Interviewer: The target is the Wadjet protein JetD C-terminal domain-containing protein from Enterocloster clostridioformis: MNAPLECIIRKCEIHLERVLSSIRTSCGTTYLHTGDLDYGGVKIFQYIKKRIFPNLQPYLMDTQTHEQYKAYSEPIETSKLEKLQRTTEPLLQPLIDKICAEKQVIEQESFLF

The starting antibody Fv, numbered sequentially along each chain, is: VH: QVQLQESGPGLVKPSETLSLTCTVSGFSVSSSVWHWVRQAPGKGLEWLGVILSGGNALYNTPFTSRLTISVDTSKNQFSLKLSSVTAADTAVYYCARMQERPGGHWGQGTLVTVSS VL: EIVLTQSPDFQSVTPKEKVTITCRASQSVDTRLHWYQQKPDQSPKLLIKFVNQLMSGIPSRFSGSGSGTDFTLTINSLEAEDAATYYCQQNHNLPPTFGQGTKLEIK

Co-folded model of the target and the binder:
Amino acid sequence: MNAPLECIIRKCEIHLERVLSSIRTSCGTTYLHTGDLDYGGVKIFQYIKKRIFPNLQPYLMDTQTHEQYKAYSEPIETSKLEKLQRTTEPLLQPLIDKICAEKQVIEQESFLF
Amino acid sequence: QVQLQESGPGLVKPSETLSLTCTVSGFSVSSSVWHWVRQAPGKGLEWLGVILSGGNALYNTPFTSRLTISVDTSKNQFSLKLSSVTAADTAVYYCARMQERPGGHWGQGTLVTVSS
Amino acid sequence: EIVLTQSPDFQSVTPKEKVTITCRASQSVDTRLHWYQQKPDQSPKLLIKFVNQLMSGIPSRFSGSGSGTDFTLTINSLEAEDAATYYCQQNHNLPPTFGQGTKLEIK
């Protein structure tokens, strides 16, 4: 177990619960993250990957999940659409492109009931 | 810590409207997704519908003509109205949020009896 | 609508024994099958999400398995506090649906 990584997680209090609940693998291996299918969810993924776990991989953040739960979707706000259109994230790019084309977002809580 | 509490009349007459409110504390009602589920006495769980953070609601098919779910952000509450009730609508009604988070995500439930 | 059929409806079990509860879906739910526990006069409590992922604070004696249409909840060494009704729940399709429930009692 990598003690420094656990210390970093504990100091990042604003998202500690979401980070811990989204992680499925142990220290020193691949970490999986699930978040909202929207601009905010993409930004949180990028933050965790850049600052905490460089080997972070998305889980349930793909076009299949977006299509499957489309009945729960809502229109994206114009300001967030513009920000998302300028966002590049290779691991989420198919999802980003689908959201931008369809202009629909889905909150994670919708598909975990 | 998020807490949900159902409130409303425990007795409703047939053909009238069942009206319940879920009061949310510890979290903003506008920042999450909220569900209604019911359980007839001695029976299983039945999903009624959901209200999304943007204000749109989805209803289970049998209830689309009778059920309205709405939110009141000023009171930090969301509500259920079920019109034209019969004895078959007698149940414990729960409001709920995704249970992945600490602190519990279902209300305690409130029994509503439909009787003359 | 996806129907979830649990078996058995009821089981009386000796403490420390292994309990198995099954859930069969009328069509594939992939891995979007979850397990709830409900004790008398209480709200349902999520035990296991996505077939086999235990929620925080759930004892390791609980486990889940399966995929597609056939799923199993296992309690490896039953404790008295495990007496409850157990429900499977799918959210693969709208509407989300629950199994009819399995009531466990302690002998």

Designer: All structures and binding effects here are computed predictions, and none is measured.

Interviewer: What happens in the first round, with VH Ser53Ile and VL Leu94His?

Designer: VH Ser53 hydrogen-bonds to target Glu107, and VL Leu94 rests against target Tyr72. The pair is predicted to impair binding, so the starting design stays. No reliable pose emerges, but isoleucine lacks serine's hydroxyl and histidine is more polar than leucine, so either could be responsible.

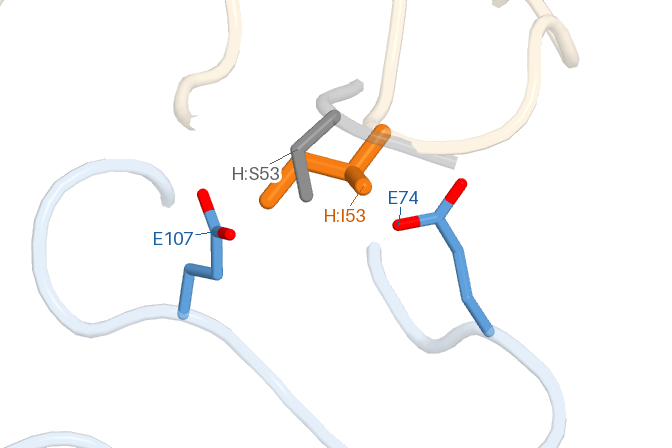
VH Ser53Ile is overlaid on the earlier pose, with the old side chain gray, the new one orange, and target Glu74 and Glu107 blue. Here and below, any dashes link polar atoms that lie close in one sampled model; the description keeps to bonds found in a majority of the models.

Interviewer: What about VL Arg32Lys with VL Asn91Asp?

Designer: Both original residues hydrogen-bond to target Tyr69, and Asn91 also bonds to the backbone of target Phe111 and Phe113. Predicted binding is reduced. The new contacts are uncertain, though lysine offers fewer hydrogen-bonding options than arginine, and aspartate trades a donor for a negative charge.

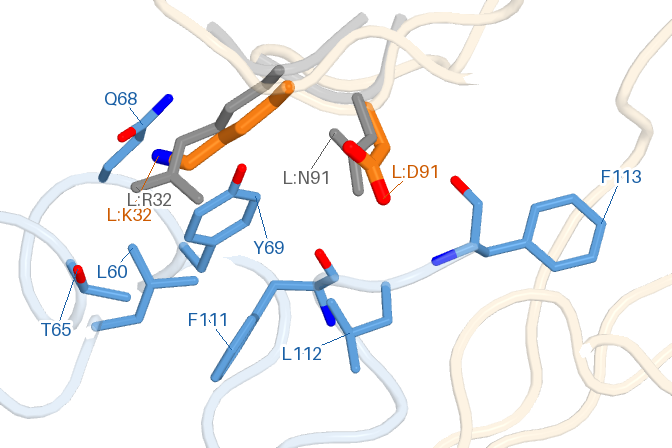
VL Arg32Lys and Asn91Asp are overlaid on the earlier pose near target Tyr69, Phe111 and Phe113.

Interviewer: And VH Leu52Tyr with VL Gln89Ile?

Designer: VH Leu52 lies against target Tyr72 and Glu74, while VL Gln89 hydrogen-bonds to the backbone of target Phe113. This variant is predicted to bind more weakly than the start. It cannot be placed confidently; tyrosine may crowd its neighbors, and isoleucine cannot supply glutamine's bond.

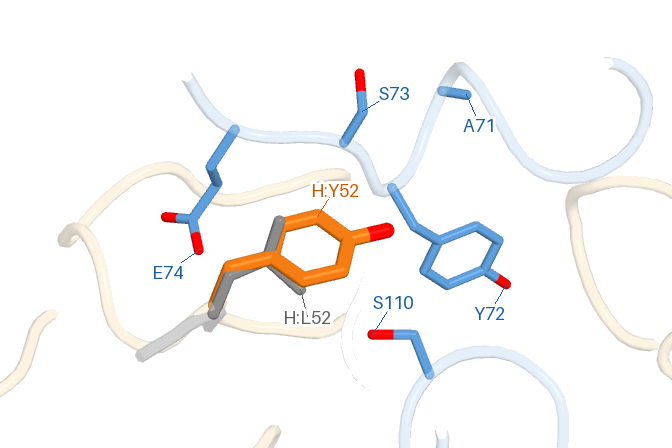
VH Leu52Tyr is overlaid on the earlier pose near target Tyr72 and Glu74.

Interviewer: How do VH Gly54Arg and VL Asn91His fare?

Designer: The backbone of VH Gly54, in CDR-H2, bonds to target Glu74. VL Asn91, in CDR-L3, bonds to target Tyr69, Phe111 and Phe113. The variant is predicted to bind far more tightly and becomes the best design so far.

The pose shifts. Arg54 lies along target Glu74 and hydrogen-bonds to the backbone of target Pro75. His91 keeps the backbone bond to Tyr69, nestles among target Tyr69, Tyr72 and Phe113, and hydrogen-bonds to Tyr72. VL His34 gains a bond to target Phe113, while VH Arg101 loses its salt bridge to target Glu109. Arginine plausibly suits the acidic loop and histidine the aromatic cluster, but this round cannot divide the credit.

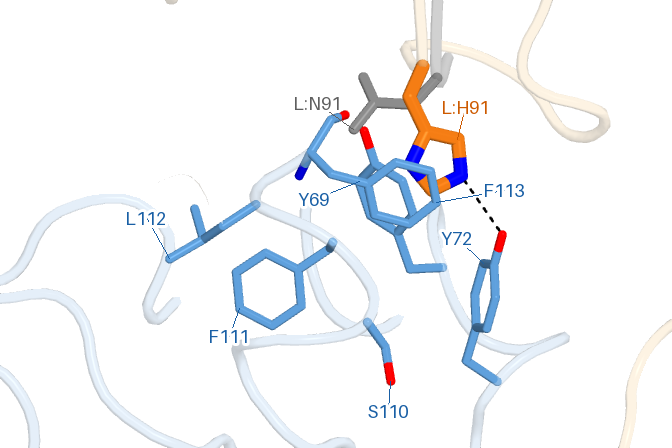
VL Asn91His is shown with target Tyr69, Tyr72 and Phe113.

Interviewer: From that design, what do VH Met98Ile and VL His91Ser do?

Designer: VH Met98 touches target Phe113, and VL His91 sits in the aromatic cluster. Predicted binding is reduced, so neither is replaced. In a shifted pose, both new residues touch target Leu112 and Phe113, and Ser91 bonds to the backbone of target Phe111. Position 91 no longer packs against the two tyrosines, a possible cause, though Ile98 may contribute.

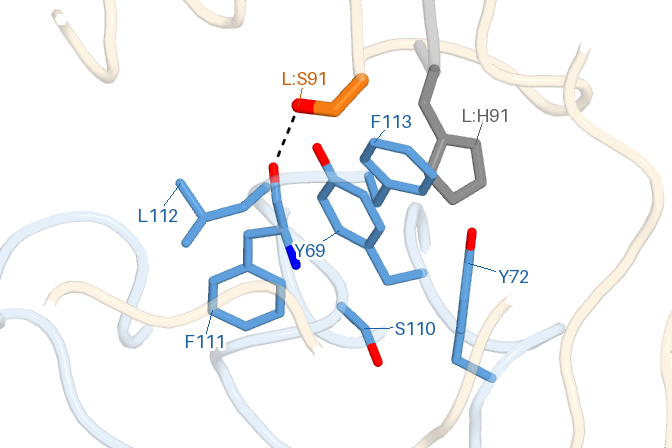
VL His91Ser is shown with target Tyr69, Tyr72, Leu112 and Phe113.

Interviewer: What follows from VH Leu52Ile with VH Arg54Gly?

Designer: Both old side chains contact target Glu74, with Leu52 also reaching Tyr72 and Arg54 reaching Pro75. The pair is predicted to impair binding greatly. There is no dependable pose, but glycine removes arginine's reach, and isoleucine's branch near the backbone may fit poorly.

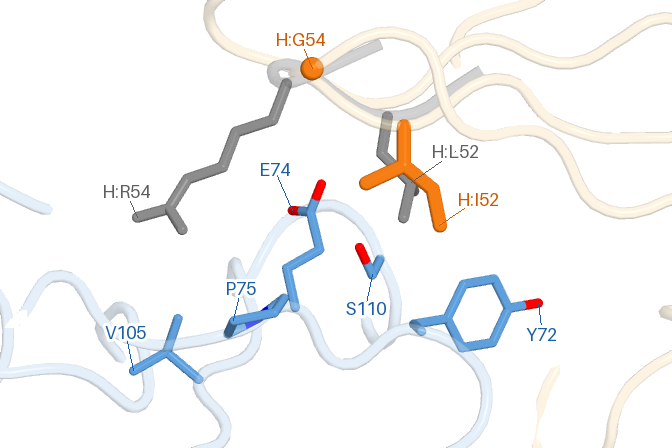
VH Leu52Ile and Arg54Gly are overlaid on the earlier pose near target Tyr72, Glu74 and Pro75.

Interviewer: And VH Arg97Lys alone?

Designer: Arg97, in CDR-H3, forms a salt bridge with target Glu109. Predicted binding is sharply reduced, and the pose is uncertain. Since lysine keeps the charge, the site probably needs arginine's length or its flat, multiply hydrogen-bonding tip.

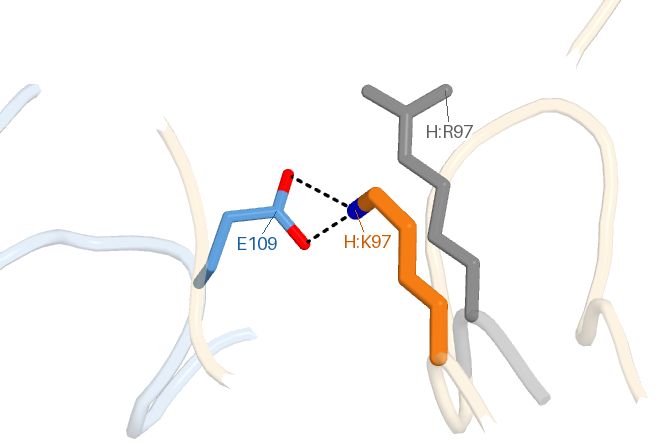
VH Arg97Lys is shown with target Glu109.

Interviewer: What does VH Ser31Gly do?

Designer: Ser31, in CDR-H1, only grazes target Glu109. The variant is predicted to bind more weakly. Gly31 makes no lasting contact, and elsewhere VH Arg54 gains a salt bridge to target Glu77 while VH Asn56 and VL His34 lose hydrogen bonds. Local contacts do not explain the result; glycine may loosen the loop.

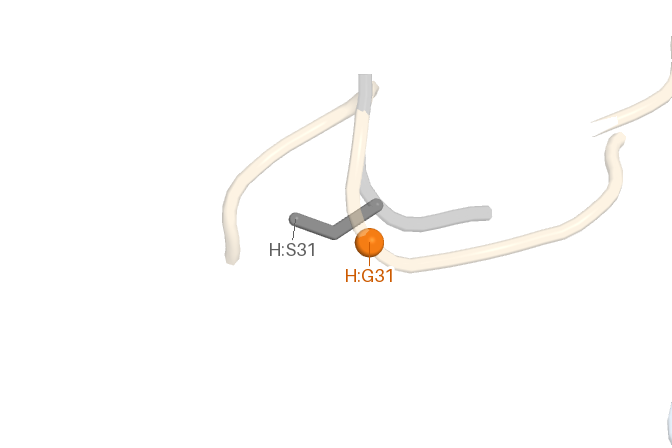
VH Ser31Gly is shown with no target residue close enough to draw.

Interviewer: How about VH Leu52Tyr with VL Arg32Gln?

Designer: VH Leu52 meets target Tyr72 and Glu74. VL Arg32 leans on target Tyr69 and hydrogen-bonds to it and to the backbone of target Phe111. Predicted binding is greatly reduced. Without a trustworthy pose, crowding by tyrosine and glutamine's shorter, uncharged side chain both remain possible causes.

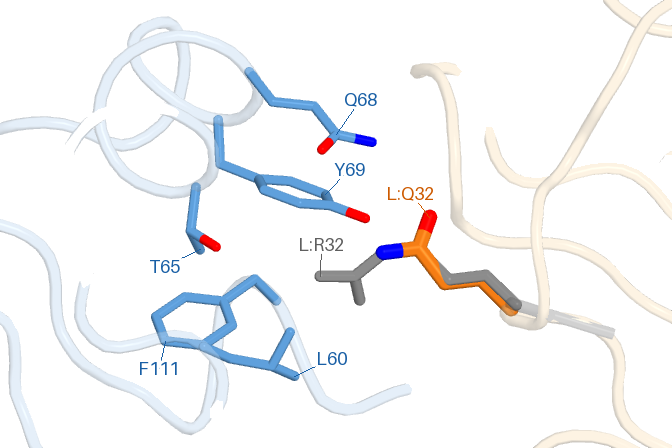
VL Arg32Gln is overlaid on the earlier pose near target Tyr69 and Phe111.

Interviewer: What happens with VH Glu100Val?

Designer: Glu100, in CDR-H3, touches target Leu112, and their backbones share a hydrogen bond. The replacement is predicted to improve binding, so it joins VH Arg54 and VL His91 in the best design so far. Valine keeps both contacts and adds target Phe113, while neighboring VH Arg101 gains contacts with target Thr34 and Gln108. A small nonpolar side chain probably suits the target's hydrophobic tail better than a carboxylate, which is costly to shield from water.

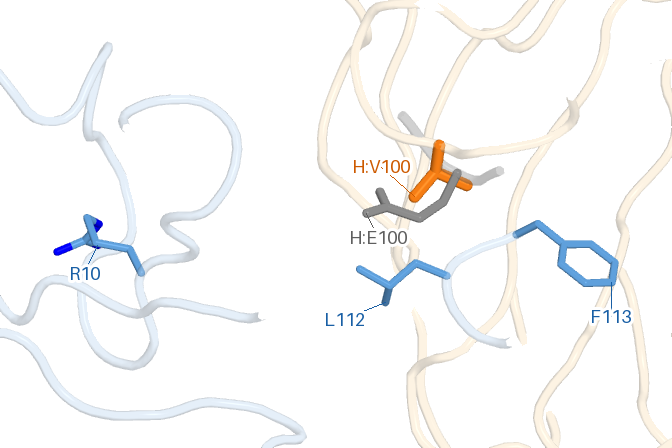
VH Glu100Val is shown with target Arg10, Leu112 and Phe113.

Interviewer: And VH Arg54Val on that design?

Designer: Arg54 runs along target Glu74 and bonds to the backbone of target Pro75. The variant is predicted to bind far more weakly and has no reliable pose. This single replacement suggests that arginine's reach, charge or hydrogen bonding matters, since valine offers none of them.

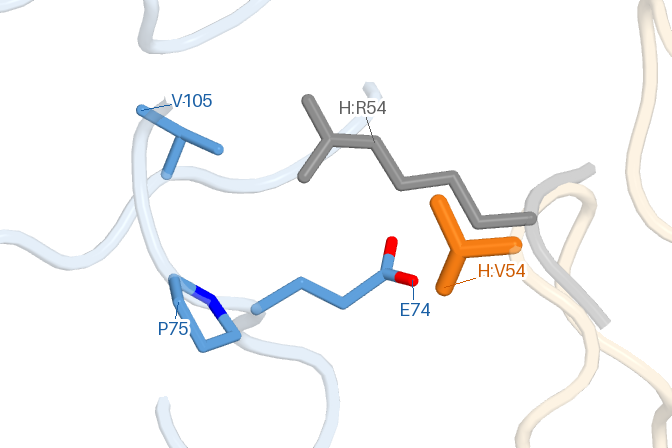
VH Arg54Val is overlaid on the earlier pose near target Glu74 and Pro75.

Interviewer: What about VH Gln99Trp?

Designer: Gln99 rests against target Glu109. Predicted binding is essentially unchanged, so glutamine stays. Tryptophan touches both Gln108 and Glu109 on the target, but VH Arg101 stops packing against Gln108, and VH Ser53 loses its backbone bond to target Glu107. The gains and losses may cancel.

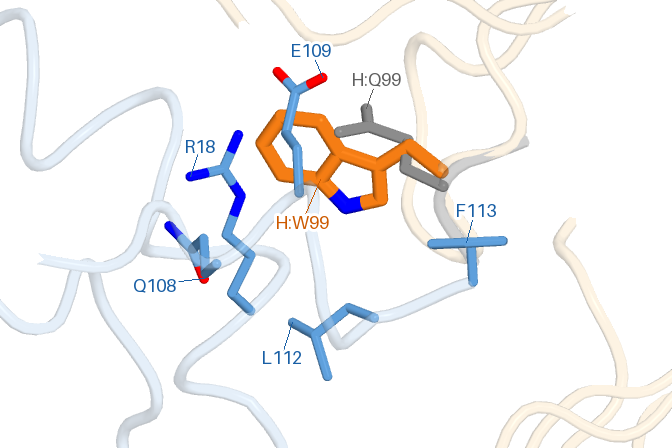
VH Gln99Trp is shown with target Gln108 and Glu109.

Interviewer: How does VL His34Val fare?

Designer: His34, in CDR-L1, hydrogen-bonds to the backbone of target Phe113. Valine is predicted to impair binding severely. Its contacts are unresolved, but its side chain cannot make that bond, which likely helps anchor the target's tail.

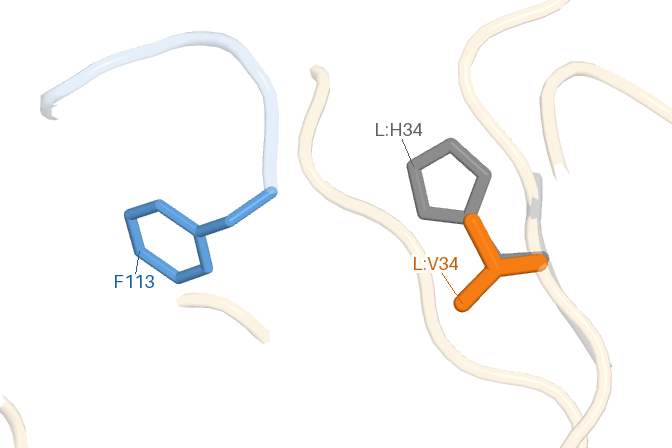
VL His34Val is overlaid on the earlier pose near target Phe113.

Interviewer: And VH Arg54Phe?

Designer: Here again, Arg54 contacts target Glu74 and Pro75. With phenylalanine, predicted binding is greatly reduced, and no convincing pose emerges. Neither a small nor a large hydrophobic residue substitutes, which points toward arginine's charge and hydrogen bonding over bulk alone.

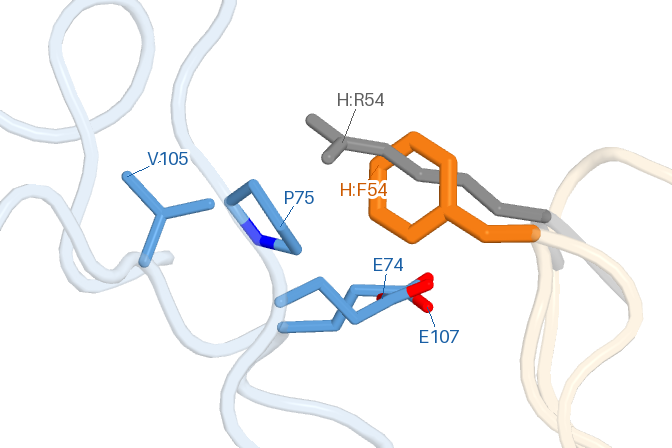
VH Arg54Phe is overlaid on the earlier pose near target Glu74, Pro75 and Glu107.

Interviewer: What do VH Pro102Leu and VL Arg32Ser do?

Designer: VH Pro102 has no stable contact with the target, whereas VL Arg32 presses against and bonds to target Tyr69. The variant is predicted to bind much more weakly. Neither new residue holds a contact, VH Val100 loses its packing with target Leu112, and VH Arg101 lets go of target Gln108. Losing Arg32 is a plausible cause, but removing proline could also reshape CDR-H3.

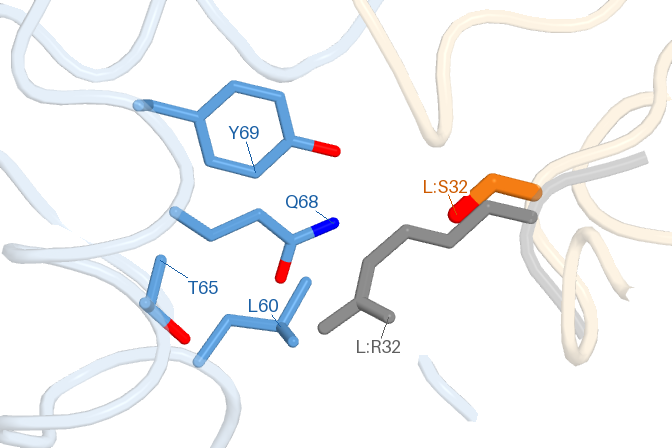
VL Arg32Ser is shown with target Leu60, Thr65, Gln68 and Tyr69.

Interviewer: Which design comes out best overall?

Designer: The one carrying VH Gly54Arg, VH Glu100Val and VL Asn91His. It is predicted to bind far more tightly than the start, with moderate confidence in the modelled interface. Its sequence is: VH: QVQLQESGPGLVKPSETLSLTCTVSGFSVSSSVWHWVRQAPGKGLEWLGVILSRGNALYNTPFTSRLTISVDTSKNQFSLKLSSVTAADTAVYYCARMQVRPGGHWGQGTLVTVSS VL: EIVLTQSPDFQSVTPKEKVTITCRASQSVDTRLHWYQQKPDQSPKLLIKFVNQLMSGIPSRFSGSGSGTDFTLTINSLEAEDAATYYCQQHHNLPPTFGQGTKLEIK

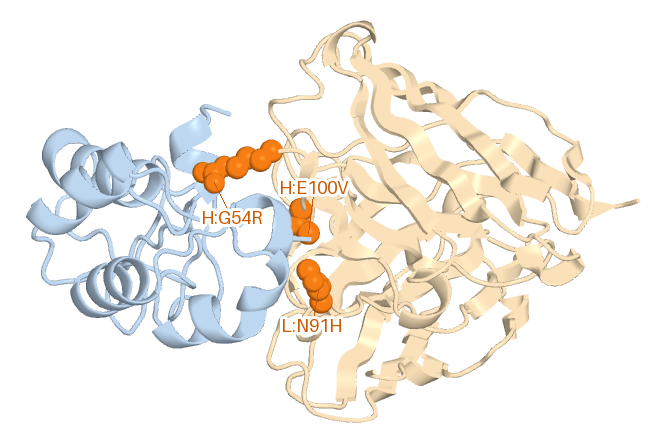
The whole final complex shows the target in pale blue, the binder in pale orange, and side chains that differ from the start as orange spheres.

Interviewer: What does this target want from a binder?

Designer: The predictions favor arginines facing its acidic residues, at VH 54 beside target Glu74 and at VH 97 against target Glu109. At the target's tail, Leu112 and Phe113, they favor nonpolar valine over glutamate at VH 100, and a hydrogen-bonding histidine at VL 34. Single replacements support each of these.

They also favor VL His91 among the target's aromatic rings, VL Arg32 on target Tyr69 and VH Leu52 on target Tyr72, though that evidence comes only from paired replacements. They give no reason to add bulk at VH 99, and they argue against hydrophobic residues at VH 54, lysine at VH 97, valine at VL 34 and glycine at VH 31.